Scientist: An arginine stands out at this site on a bacterial VOC domain-containing protein, set among histidines and aromatic rings. The binder is a nanobody, numbered sequentially along its chain rather than by an antibody scheme.

The target is: MSKKFHLAISVIDIEQSVEEYNERLGQPADVVAPGEYALWRTKELNFSIRKTAPGEGGRLRHLGWEDSEAKFFTCDKDCNGILWEEFSASQQAAEIKSAWPETDYKPGKNKDRKSKKNKQDEPPQEPVS

The starting binder is: EVQLVESGGGVVQPGGSLRLSCAASGFTFKLTEMYWYRQAAGIERELIATINDDGDTKYVDSVKGRFTISRDNSENTMYLQMNSLRAEDTGLYYCARFEPDVGNTIYWGQGTLVTVSS

Folding the sequences together gives this model.
Amino acid sequence: MSKKFHLAISVIDIEQSVEEYNERLGQPADVVAPGEYALWRTKELNFSIRKTAPGEGGRLRHLGWEDSEAKFFTCDKDCNGILWEEFSASQQAAEIKSAWPETDYKPGKNKDRKSKKNKQDEPPQEPVS
Amino acid sequence: EVQLVESGGGVVQPGGSLRLSCAASGFTFKLTEMYWYRQAAGIERELIATINDDGDTKYVDSVKGRFTISRDNSENTMYLQMNSLRAEDTGLYYCARFEPDVGNTIYWGQGTLVTVSS
Repeated sequence: MSKKFHLAISVIDIEQSVEEYNERLGQPADVVAPGEYALWRTKELNFSIRKTAPGEGGRLRHLGWEDSEAKFFTCDKDCNGILWEEFSASQQAAEIKSAWPETDYKPGKNKDRKSKKNKQDEPPQEPVS
Repeated sequence: EVQLVESGGGVVQPGGSLRLSCAASGFTFKLTEMYWYRQAAGIERELIATINDDGDTKYVDSVKGRFTISRDNSENTMYLQMNSLRAEDTGLYYCARFEPDVGNTIYWGQGTLVTVSS
């Protein structure tokens, strides 16, 4: 059982951000809700971006854990006022579907590390690098 | 538009029972985890029961064995069966919905009042 560290930030332009984070993370987003939201799931990271107003981009929305053993969503604030969330990949997927029903995202099993950014020459489904 | 409407509150004697309902609309109820909170006067809202989309439940210790959360996905309704009520169960009861990762908002109903008094 493994956990992925969850990091959620706000951005001003989803599509521009998707281009940048595909490059930095070495894989395409696992789901994009145009103009609203995008998610990357790597071996170690559950990274999401959410549309916000100009001037409010680049801010932390919350931290947390994607936990394959989580049956329930939980959240709380730490001593610095930062929100922490704990959820399973399927709980996150259900909320994405609820918010954007036309998406067809389903979390894959956490079975390979190629979500890893390996080869640029042949990037589609990141094989083992 | 997300709406949560609680009902079923009232006045009961200690040892009595009530069943609360939460009618939900504006989201895909069957895919979401739902919660009951309560708030006694002068105290912050307290989470008391949770039900996930698979029907798994959990409770705080003070209500275990006395309260039962349930859902009817065909009616978009969540319930709280409250048995063996005590004076300390008095308060406003709220249903709630969170949006893991996607949203920034906790959605609350308006609350239904439960008064346990002799």

Colleague: That is target Arg61, which faces the binder's CDR3 loop. All the structures and binding outcomes we discuss are computed predictions, not measurements.

Scientist: Binder Asp101 forms a salt bridge with Arg61 and hydrogen bonds with target His6, Tyr37, Ser48, His62 and Gln92. If Asp101Ile were built, would it beat the starting design?

Colleague: Probably not; it is predicted to fall short, so the start remains the running best. The pose shifts, and isoleucine lies against target Phe73, Phe87, Gln91, Gln92 and Glu95. That packing apparently cannot replace a carboxylate's polar network.

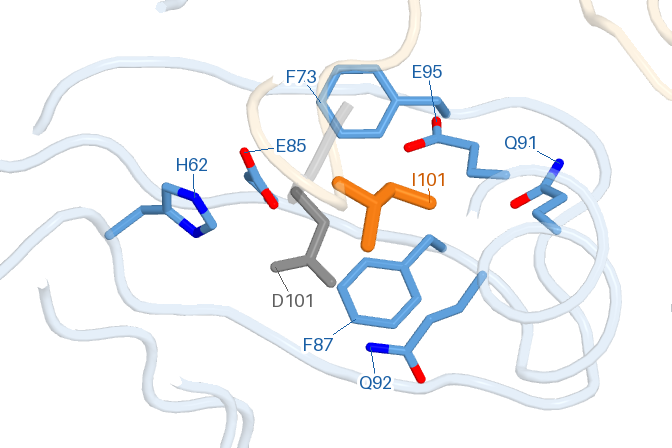
Asp101Ile, with the old side chain gray, the new one orange, and target residues including His62, Phe87 and Gln92 blue. Here and below, any dashes link polar atoms that lie close in one sampled model; only those that persist from model to model count as bonds in the text.

Scientist: Binder Phe27 grazes target Ser98, and binder Thr57 grazes target Phe72. Would Phe27Pro/Thr57Ile be preferred over the running best?

Colleague: No, the running best is predicted to bind far better. The proline meets target Pro101, while the isoleucine still only brushes Phe72. Losing the ring may disturb CDR1, but this design cannot separate the two mutations.

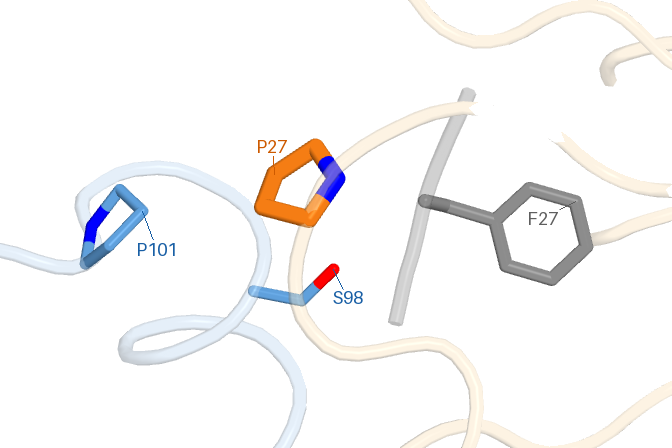
Phe27Pro with target Ser98 and Pro101.

Scientist: In CDR3, binder Glu99 sits near target Glu95, another negative charge. Does Glu99Leu weaken the interaction?

Colleague: Yes, predicted binding weakens. Leucine hardly reaches Glu95, and binder Val102 loses its backbone hydrogen bond to target Arg61. The glutamate may help shape the loop despite the repulsion.

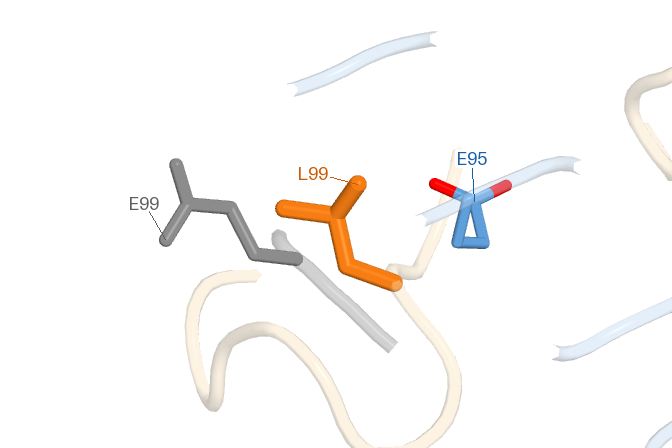
Glu99Leu with target Glu95.

Scientist: Binder Leu31, in CDR1, rests against target Ala94. Is Leu31Lys bad news for binding?

Colleague: Yes, according to the prediction. Lysine finds no lasting contact, so this patch of helix probably suits a nonpolar partner better than a flexible, charged one.

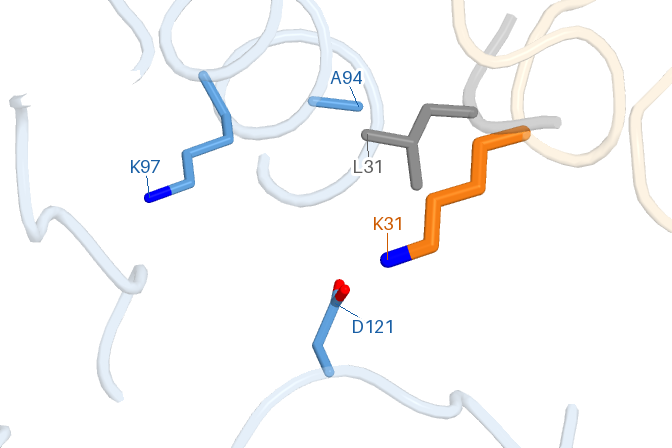
Leu31Lys with target Ala94, Lys97 and Asp121.

Scientist: Binder Glu33, also in CDR1, lies against target Phe72 and Phe73 and hydrogen bonds to Gln91 and the Phe73 backbone. In what direction, if any, would Glu33Asp move binding?

Colleague: It is expected to stay put, so glutamate remains. The shorter aspartate keeps only the backbone bond. Binder Tyr35 gains a bond to that same backbone, which may compensate.

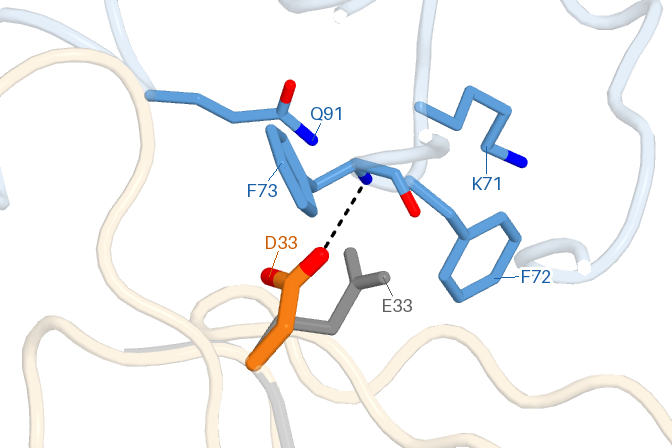
Glu33Asp with target Phe72, Phe73 and Gln91, the old binder laid onto the new pose.

Scientist: Binder Phe98, in CDR3, leans on target Phe73. Would a Phe98Trp design beat the running best?

Colleague: Probably not; they are predicted to be even, and phenylalanine stays. Tryptophan covers Phe73 and reaches target Cys75 as the pose shifts. Either aromatic ring seems sufficient.

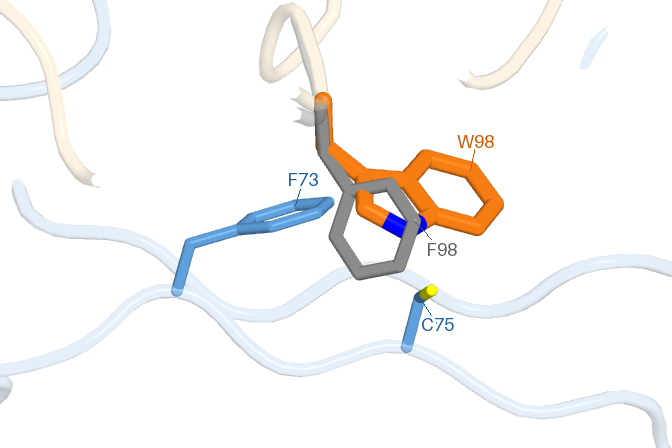
Phe98Trp with target Phe73 and Cys75.

Scientist: At that same contact with target Phe73, would Phe98Val be preferred?

Colleague: No, the running best has better modelled binding. Valine still touches Phe73, but the pose shifts and binder Thr105 moves against target Phe73 and Cys75. A small branched side chain is probably a poor substitute for a broad ring.

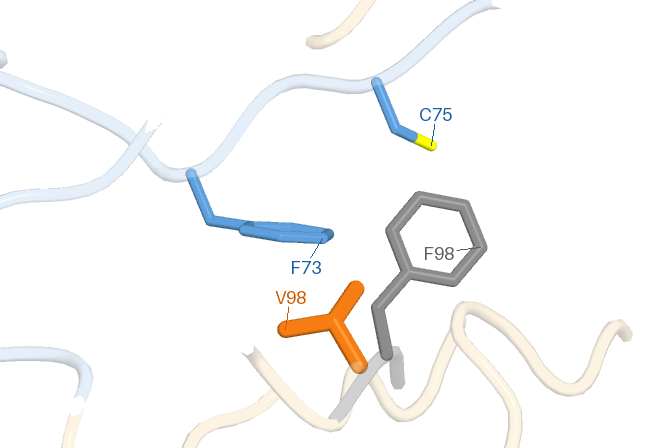
Phe98Val with target Phe73 and Cys75.

Scientist: Binder Asn104, further along CDR3, only brushes target Arg61. Does Asn104Asp weaken the interaction?

Colleague: No, it is predicted to tighten, and this becomes the running best. Aspartate forms a salt bridge with Arg61. It is nearly the same size as asparagine, so the added charge is the likely cause.

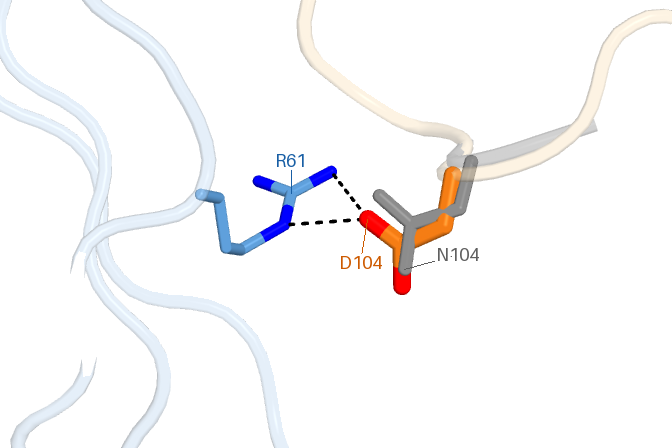
Asn104Asp with target Arg61.

Scientist: Binder Thr32 in CDR1 grazes target Glu95, while binder Asp53 in CDR2 has no stable partner. Is adding Thr32Ser/Asp53Phe bad news?

Colleague: No, it is good news for predicted binding, and both mutations carry forward. Serine still just grazes Glu95, while phenylalanine settles against target Gln91. The new packing on the helix is a plausible reason, though neither mutation is tested alone.

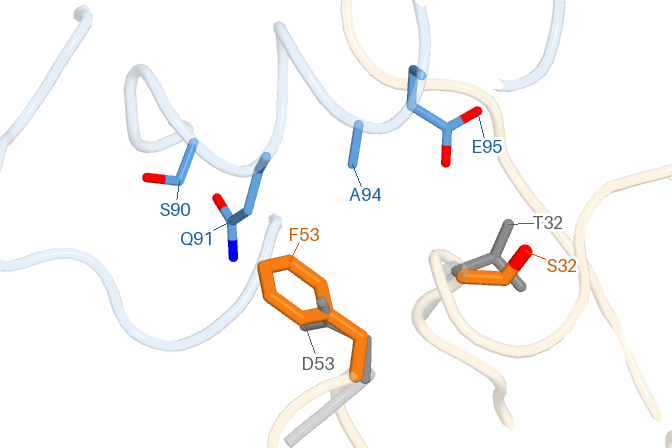
Thr32Ser/Asp53Phe with target Ser90, Gln91, Ala94 and Glu95.

Scientist: Binder Glu99 still faces the like charge of target Glu95. Which way, if any, would Glu99Arg move binding?

Colleague: Downward, in the prediction. Arginine lies along Glu95 and forms a salt bridge with it, so the contacts do not explain the loss. As with leucine, the glutamate's role in the loop may be what is missing.

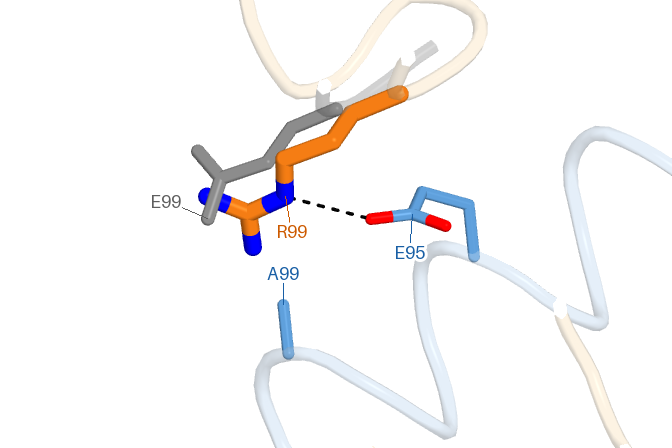
Glu99Arg with target Glu95 and Ala99.

Scientist: Binder Ser32 skims target Glu95, and binder Tyr35 touches target Pro127. If Ser32Lys/Tyr35Leu were built, would it beat the running best?

Colleague: Probably not; it is expected to fall short. Lysine gains a salt bridge to Glu95 and a hydrogen bond to target Ser98, but leucine has no steady partner. Binder Thr28 and Leu31 also lose their holds on target Ser98 and Lys97, respectively. Those CDR1 losses may outweigh the gains, and either mutation could be responsible.

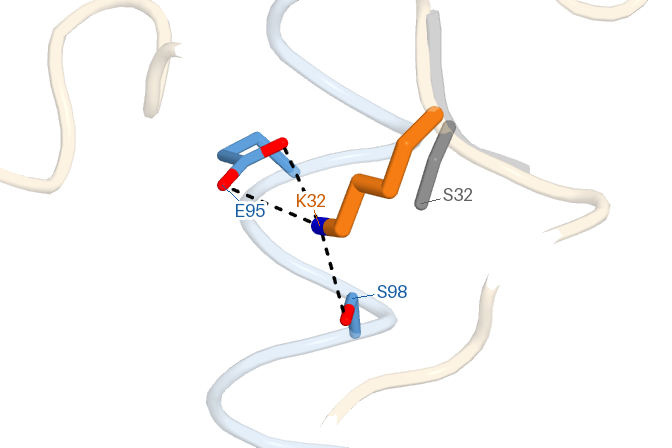
Ser32Lys with target Glu95 and Ser98.

Scientist: Binder Phe27 still makes only glancing contact with target Ser98. Would Phe27Gln be preferred?

Colleague: No, the running best is predicted to bind far better. Glutamine makes no lasting contact, but losing so faint a touch hardly explains the drop. Both designs lacking this ring fare much worse, suggesting that it supports CDR1 from within.

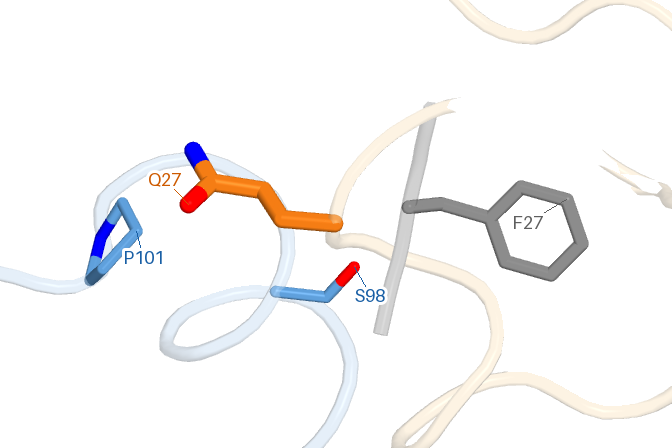
Phe27Gln with target Ser98 and Pro101.

Scientist: Binder Arg97, at the start of CDR3, forms a salt bridge with target Glu95. Does Arg97Leu weaken the interaction?

Colleague: Yes, the modelled interaction weakens. Leucine has no steady contact with the target, although binder Glu99 now presses against Glu95. The arginine probably helps by offsetting these neighboring negative charges.

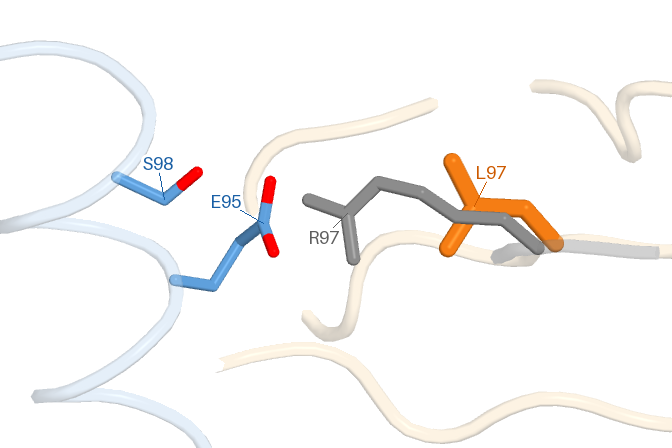
Arg97Leu with target Glu95 and Ser98.

Scientist: Binder Pro100, in CDR3, nestles against target Phe73, Phe87 and Glu95. Is Pro100Val bad news?

Colleague: No, predicted binding improves, making this the running best. Valine keeps the same partners. Binder Val102 now meets target Tyr37, and binder Asp104 hydrogen bonds to target His62, though it also nears the negative charge of target Glu85. Binder Asp101 loses its packing against Phe87. Valine may let the loop settle differently while still filling the space.

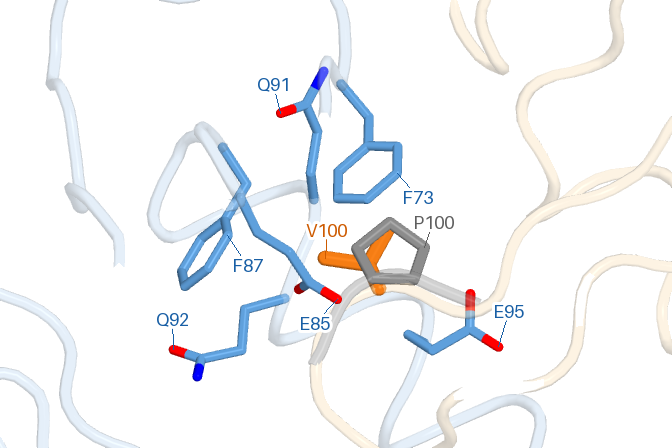
Pro100Val with target residues including Phe73, Phe87 and Glu95.

Scientist: Binder Glu33 still touches target Phe72, Phe73 and Gln91. Where would Glu33Gln take binding?

Colleague: Computed binding stays about level, so the mutation is not kept. Glutamine retains the packing and the bond to the Phe73 backbone but loses the bond to Gln91. Together with the aspartate design, this suggests that neither the charge nor the Gln91 bond is essential.

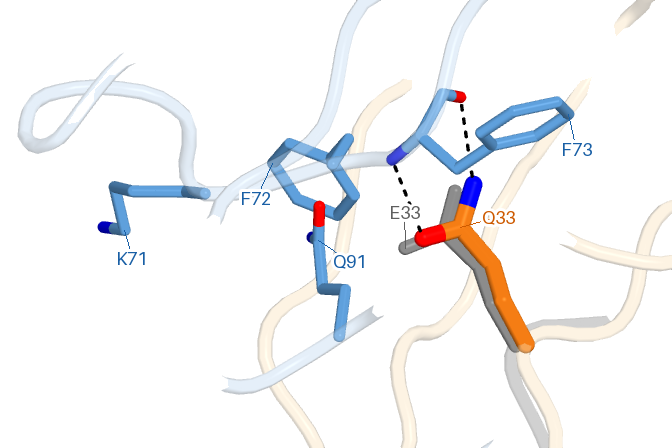
Glu33Gln with target Lys71, Phe72, Phe73 and Gln91.

Scientist: Binder Lys58, in CDR2, rests on target Phe72, and binder Val100 on target Phe73, Phe87 and Glu95. Would Lys58Arg/Val100Gly beat the running best?

Colleague: Probably not; it is predicted to bind less well. Arginine keeps the Phe72 contact, but glycine only skims its surroundings. Binder Asp101 loses its packing on target His6 and its backbone bond to target Glu85, and binder Asp104 loses its bond to target His62. The missing valine is a suspect, though this pair cannot establish that.

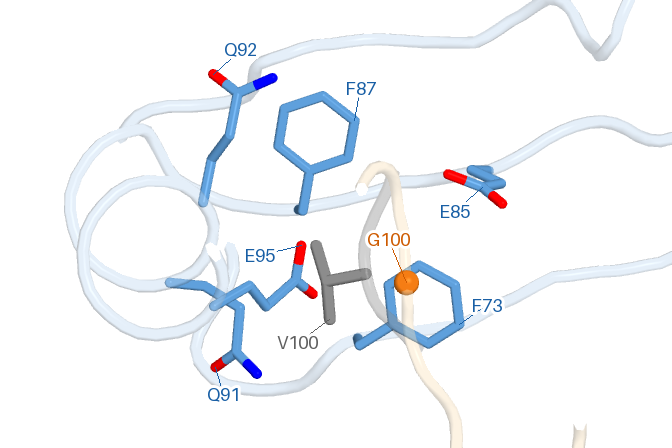
Val100Gly in the paired design, with target residues including Phe73, Glu85 and Phe87.

Scientist: Would Val100Gly alone, at that same contact with target Phe73, Phe87 and Glu95, be preferred over the running best?

Colleague: No, predicted binding favors the running best, so glycine is costly by itself. It again makes only faint contacts. Binder Asp101 trades its backbone bond to target Glu85 for one to Glu95, and binder Arg97 loses its salt bridge. Some nonpolar bulk here probably keeps the loop seated.

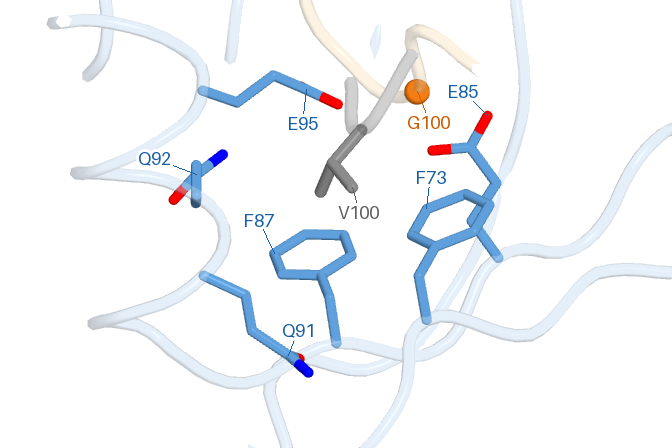
Val100Gly alone, with target residues including Phe73, Phe87 and Glu95.

Scientist: Which design is best overall?

Colleague: The one carrying Thr32Ser/Asp53Phe/Pro100Val/Asn104Asp. It is predicted to bind far better than the start, and its interface is modelled with confidence.

Its sequence is: EVQLVESGGGVVQPGGSLRLSCAASGFTFKLSEMYWYRQAAGIERELIATINFDGDTKYVDSVKGRFTISRDNSENTMYLQMNSLRAEDTGLYYCARFEVDVGDTIYWGQGTLVTVSS

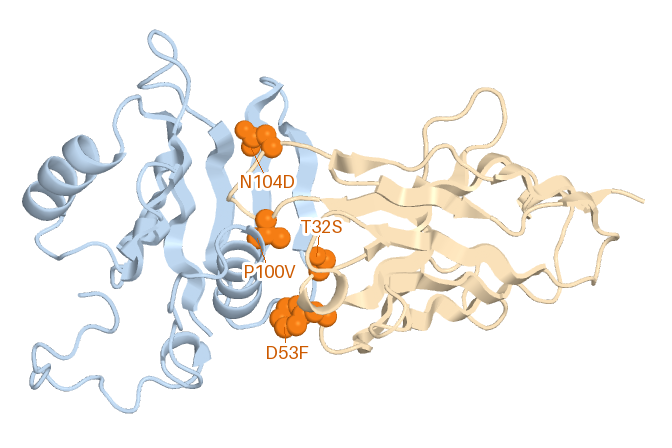
The final complex, with the target pale blue, the binder pale orange and side chains that differ from the start as orange spheres.

Scientist: So what does this target want from a binder?

Colleague: The predictions favor aspartates at binder positions 101 and 104, facing target Arg61 and His62, and an arginine at 97 to pair with target Glu95. Against target Phe73, they favor an aromatic ring at binder position 98 and valine at 100.

Along the target helix, the favored design has nonpolar Leu31 and Phe53, although the evidence for Phe53 is shared with Ser32. The rest of its CDR2 contacts center on target Phe72. Binder position 33 accepts glutamate, aspartate or glutamine, each bonding to the target's Phe73 backbone.

The predictions argue against isoleucine at binder position 101, lysine at 31, leucine at 97, valine at 98 and glycine at 100. They also favor leaving binder Phe27 and Glu99 alone: a residue with little target contact can matter greatly, and a new salt bridge does not guarantee better predicted binding.